Q: The target is a putative pre-16S rRNA nuclease from the Terrabacteria group: MSARGRVLALDPGSKRIGMAVSDETRTIASPLRVFTRRTGGLREAVAAVQRAIADTDAVEVVVGYPLTLDGEVGTQARNAAAFAEALRAHVQVPVVLHDERLSSFEAEQMMDEARVRKADRESRLDAVAASLILRSYLDAGEAAG

The starting minibinder is: MTEIEILEELRQEAMLAAFKYMDDWQPKQENGEGGLKPTMDKIAASFNLYLLLDKRIKELEAQ

The predicted pose of the binder on its target:
Amino acid sequence: MSARGRVLALDPGSKRIGMAVSDETRTIASPLRVFTRRTGGLREAVAAVQRAIADTDAVEVVVGYPLTLDGEVGTQARNAAAFAEALRAHVQVPVVLHDERLSSFEAEQMMDEARVRKADRESRLDAVAASLILRSYLDAGEAAG
Amino acid sequence: MTEIEILEELRQEAMLAAFKYMDDWQPKQENGEGGLKPTMDKIAASFNLYLLLDKRIKELEAQ
């Protein structure tokens, strides 16, 4: 049976969480919002994701798993895995890690090519990066299906 | 203005439109109007237009 329902993708950073969402047919991935952490605490971040799930009716969450360019698990990947584990304890939908390496670099390139002024990039770059993670996840599921 | 230059301006406009809609989110009201879903449709439309324009520009540059 084809997958149905929206997927919410997360690019969890130390200061910001980038968010992206699919449509219900999982055909389109688009940026949604950036949540700026005030305290840096895990509860704050989990609450922001809970609100995003409620707002989007997402049935699945994907967390970017940022391996190093050599494919190894570094500090950022370990932080993403810990965040995914915390989410699993507090949300009712599946939480999946998805391997990604260059989403922030690619998002920066997209904004450079689109001539987006640097003043307009703050608080949007991470959401665009999340949309690239989501696109990659959806493409991988389509090839497997 | 060349075809590529026109498309580049439209690509920029499409991305900026998506950002504008990301900023325009309104809470869902008691009468059922508003909320994030109408905003998500506008973001999706604008961002997918950006992606189509970007793909077309890159195709022309590869010729």

A: All structures and binding outcomes here are computed estimates, and none has been measured.

Q: How does the binder fare with E8G in helix 1 and L36Y in helix 2?

A: Predicted affinity is about unchanged, so the starting design remains the baseline. Position 8 only grazes target R115 with either residue. L36 rests against target D55, whereas tyrosine finds no steady partner, suggesting that this contact is dispensable.

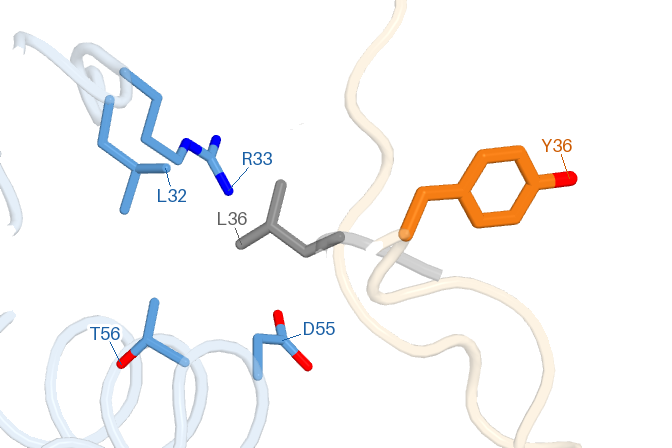
Binder L36Y near target L32, R33, D55 and T56, with the old side chain gray, the new one orange and target residues blue. Each close-up shows one of several predicted models, with close polar atoms joined by dashes; a bond that most other predictions lack is treated as absent in the text.

Q: What about I43H and N48Y, both in helix 2?

A: The calculation disfavors this candidate. Histidine keeps isoleucine's contact with target P31, adding a hydrogen bond to its backbone and packing on S30. Position 48 stays against target I28, while binder M15 loses target V116. Partly burying a polar histidine may cost more than its hydrogen bond repays, but either replacement could be responsible.

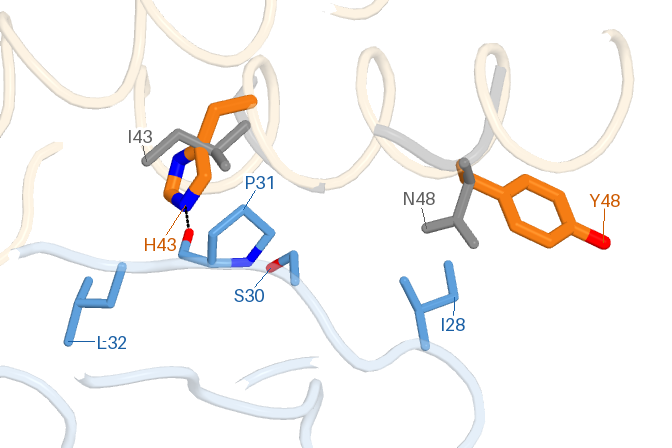
Binder I43H and N48Y with target I28, S30, P31 and L32.

Q: And F19Q with L51V?

A: Predicted affinity is much lower. In helix 1, F19 lies against target M111, V116, V128 and R124, a largely hydrophobic patch. Glutamine loses V128 and brings a polar amide to that surface, which probably outweighs a new hydrogen bond from binder Y50 to the target M110 backbone. Position 51 also gives up a faint touch on M110.

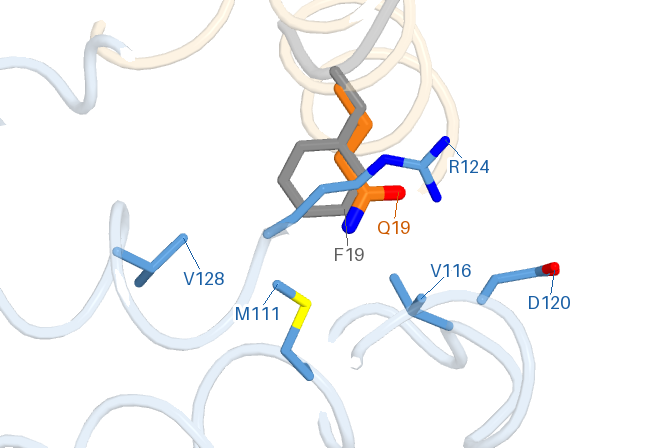
Binder F19Q with target M111, V116, D120, R124 and V128.

Q: What happens with E8I and F19I?

A: The predicted effect is negative. Position 8 still just brushes target R115. I19 keeps target M111, V116 and R124 but misses V128. Binder F47 picks up V128 while losing S30, and binder M22 loses target L32. The drop is milder than in the glutamine candidate, perhaps because isoleucine preserves the hydrophobic character, though not the ring's shape.

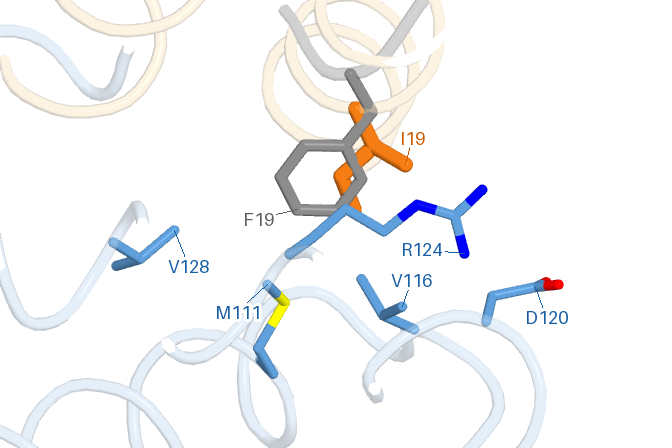
Binder F19I beside target M111, V116, D120, R124 and V128.

Q: Does pairing Q12R with L36Q change anything?

A: The calculation is essentially indifferent, and the baseline stays. In helix 1, Q12 packs on target A114 and hydrogen-bonds to the R115 backbone; arginine keeps A114 and trades the bond for packing on R115. Q36 contacts target D55 as leucine does. Both positions appear to have some latitude.

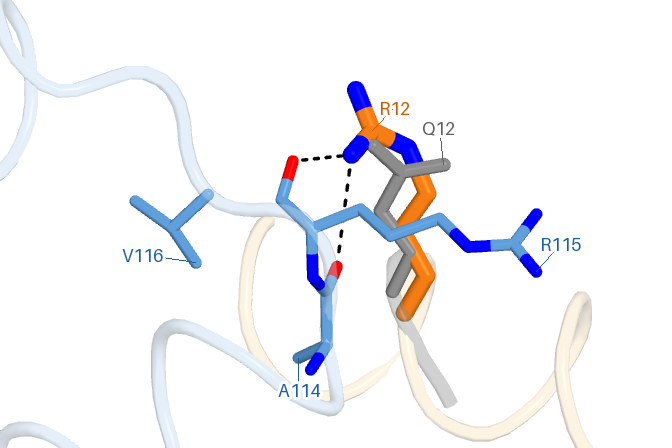
Binder Q12R with target A114, R115 and V116.

Q: How do F19P and F47Q fare together?

A: They are strongly disfavored by the calculation. No reliable binding arrangement emerges, so the new contacts are unknown. The pair removes both the F19 ring and the helix 2 ring that covers target S30, P31 and M110. Proline also lacks the backbone NH a helix needs, so it may distort helix 1.

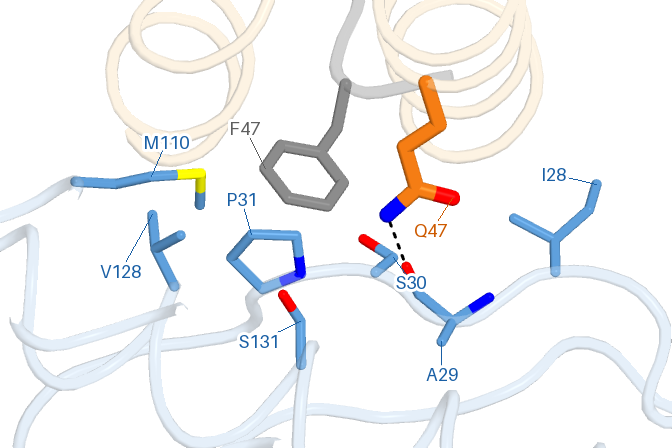
Binder F47Q with target I28, A29, S30, P31, M110, V128 and S131.

Q: What do R11M and L16V do in helix 1?

A: Predicted affinity falls. R11 packs on target E113 and hydrogen-bonds to its backbone, but methionine's side chain cannot donate that bond and hardly reaches E113. Binder Q12 loses its bond too, and M15 loses target M110 and V116, although Y50 gains a bond to the M110 backbone. Position 16 has no steady partner either way, but valine's poor helix propensity could contribute.

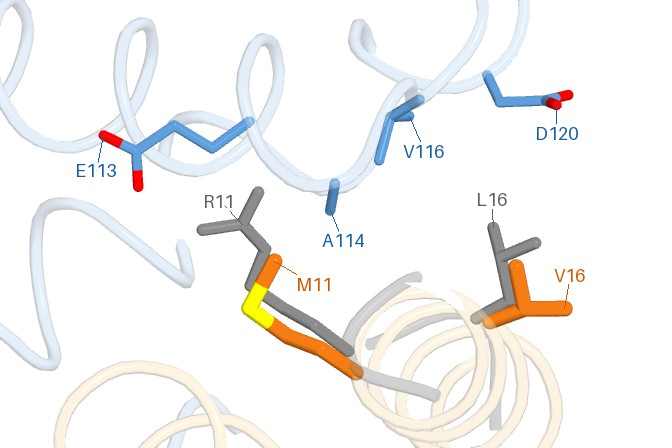
Binder R11M and L16V near target E113, A114, V116 and D120.

Q: And a candidate with E8R and F19W?

A: The predicted effect is strongly negative. Position 8 remains marginal beside target R115. Tryptophan keeps target M111, V116 and R124 but contacts D120 in place of V128, and binder M15 loses target M110. The larger ring seems to fit this patch poorly, so being aromatic may not be enough.

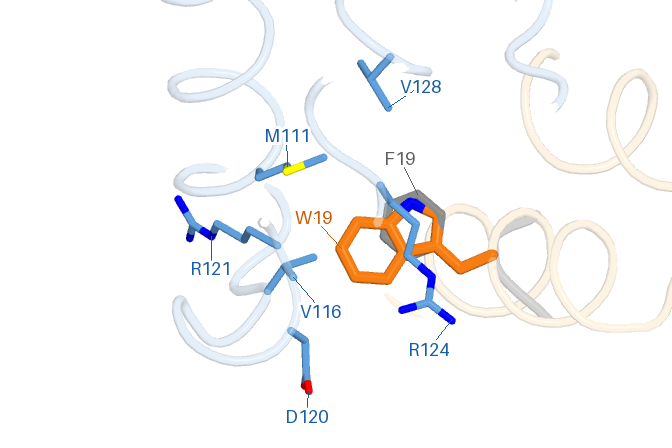
Binder F19W with target M111, V116, D120, R121, R124 and V128.

Q: What is the outcome for F19N with M40Q?

A: Predicted affinity drops sharply. N19 retains only target R124. In helix 2, M40 packs on target R6, L32 and T56; glutamine keeps L32, reaches V21, and hydrogen-bonds to S30 and the P31 backbone. Binder M15 and M22 lose packing while Q12, L36 and F47 gain some. The new bonds apparently cannot make up for the lost hydrophobic cover.

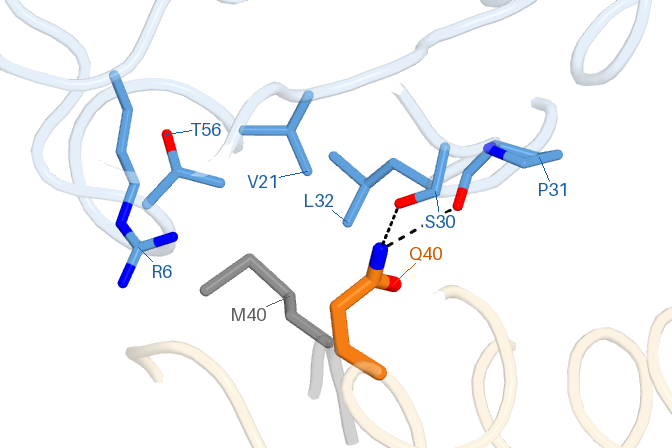
Binder M40Q with target R6, V21, S30, P31, L32 and T56.

Q: How about E8W and Y50E?

A: The calculation heavily disfavors them. W8 packs on target E113, binder R11 switches from that residue's backbone to a salt bridge with it, and binder M15 loses target V116. In helix 2, Y50 lies on target M110, whereas glutamate only skims M110 and A114. Exchanging a ring for a charge beside methionine is a plausible cause, though tryptophan may share the blame.

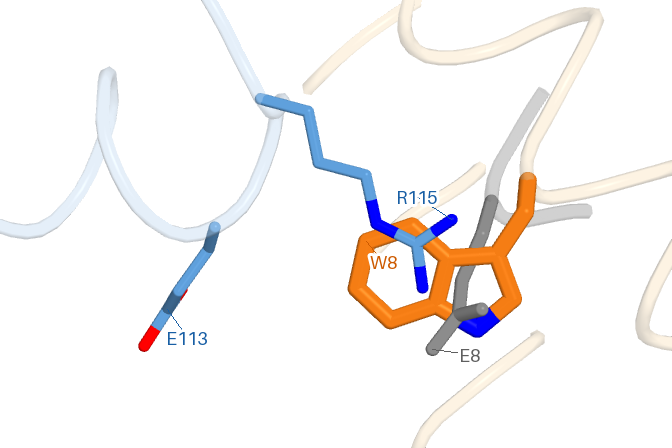
Binder E8W beside target E113 and R115.

Q: What comes of Q12Y with M22K?

A: Predicted affinity is far lower, and the binder has no dependable placement from which to read contacts. In the baseline, M22 of helix 1 sits against target P31, L32 and R124. Lysine would bring positive charge to hydrophobic residues and an arginine, a likely mismatch. Tyrosine also removes the Q12 amide, so the cause is uncertain.

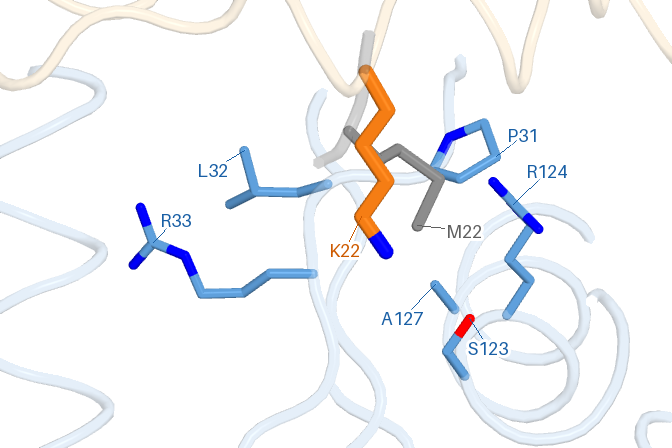
Binder M22K with target P31, L32, R33, S123, R124 and A127.

Q: What if the replacements are F19D and M22E?

A: The predicted effect is large and negative, again without a trustworthy bound structure. Acids could in principle pair with target R124, which both original residues touch. But those residues also cover hydrophobic target side chains, and stripping water from carboxylates there is probably too costly.

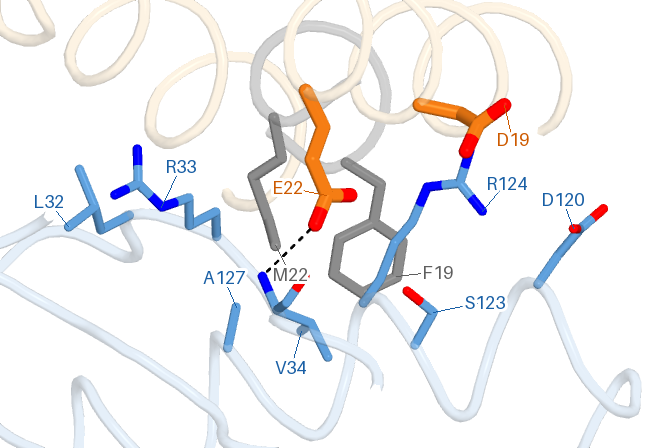
Binder M22E and F19D with target L32, R33, V34, D120, S123, R124 and A127.

Q: And M22L with D23W?

A: This candidate is strongly disfavored by the calculation. Branched leucine keeps only target P31, losing L32 and R124. Tryptophan packs on R124 but cannot form D23's salt bridge with it. The binder F19 backbone gains a hydrogen bond to R124, and binder M40 loses target T56. Both methionine's reach and aspartate's charge may matter.

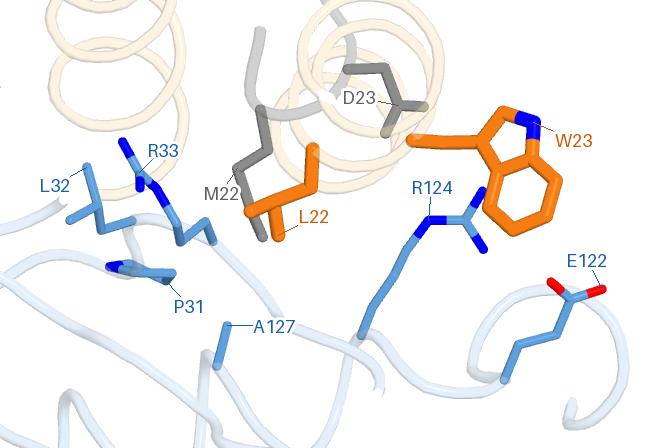
Binder M22L and D23W with target P31, L32, R33, E122, R124 and A127.

Q: Where do M22F and L36F lead?

A: To much lower predicted affinity. F22 keeps methionine's partners and adds target R33, V34 and A127, while binder W25 and Q26 gain hydrogen bonds to the target L32 backbone. However, F36 leaves target D55, binder Q12 loses its bond to R115, and M15 loses V116. The contacts do not clearly explain so large a drop; the rigid ring may shift helix 1.

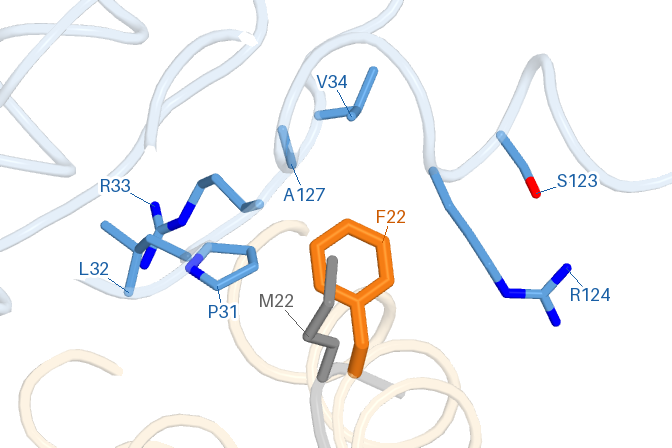
Binder M22F with target P31, L32, R33, V34, S123, R124 and A127.

Q: What about W25F with F47W?

A: Predicted affinity is higher, and this candidate becomes the baseline. In helix 1, W25 only grazes target R33 and D55, whereas the smaller phenylalanine packs against both and L32. W47 keeps target S30, P31 and M110 and extends to V128. Each ring may match its space better, though their contributions cannot be separated.

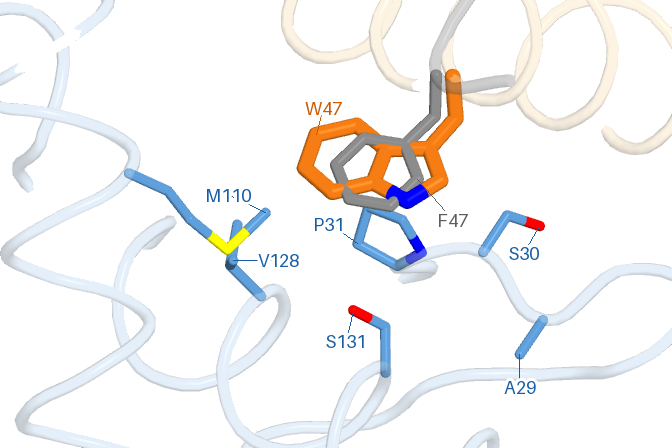
Binder F47W with target A29, S30, P31, M110, V128 and S131.

Q: On that baseline, what do M15L and P27Y do?

A: The calculation favors them, and both are carried forward. M15 packs on target M110, M111, A114 and V116, while leucine only brushes the last two. Y27 has no steady partner, losing proline's light touch on target R33 and D55. Binder F19 also loses V128, and F25 loses D55. However, binder Q26 now packs on R33, and Q29 hydrogen-bonds to R33 and, through a backbone bond, R51. The gain may be indirect, with proline's removal letting this part of helix 1 settle against the target.

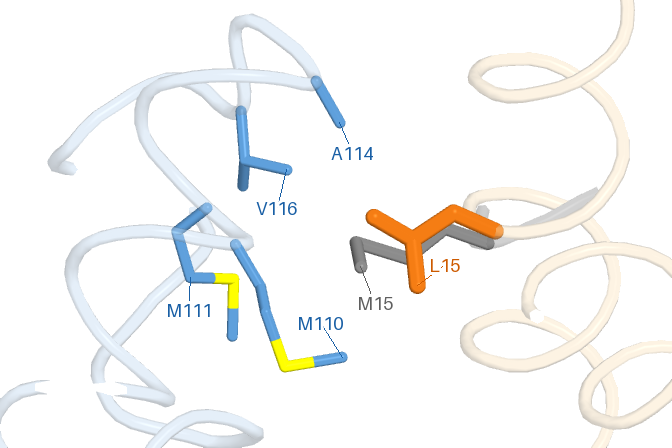
Binder M15L with target M110, M111, A114 and V116.

Q: Which design is best overall?

A: The one carrying M15L, W25F, P27Y and F47W. Its predicted affinity is far higher than the starting design's, and its interface is modelled with confidence: MTEIEILEELRQEALLAAFKYMDDFQYKQENGEGGLKPTMDKIAASWNLYLLLDKRIKELEAQ

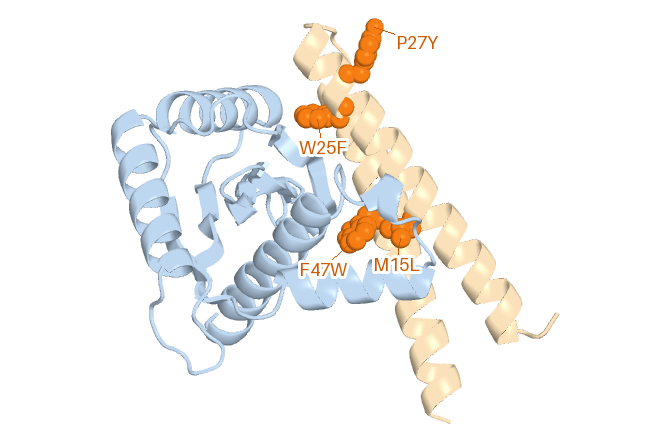
The final complex, with the target pale blue, the binder pale orange and side chains that differ from the start as orange spheres.

Q: What does this target want from a binder?

A: The predictions favor a closely fitted hydrophobic center: binder F19 on target M111, V116 and R124, flexible M22 on P31 and L32, F25 on L32 and R33, and W47 spanning P31, M110 and V128. Binder M40 on target L32 and Y50 on M110 extend it.

Around that center, they favor polar partners: binder R11 for the target E113 backbone, D23 for R124, and Q29 and E30 for R33. Binder position 36 appears tolerant, and leucine at 15 with tyrosine at 27 is favored despite little direct contact.

The calculation argues against charged or polar side chains in the center, proline within helix 1, and resizing positions 19 or 22, even when that adds contacts. Because every replacement comes paired with another, these individual preferences remain inferences.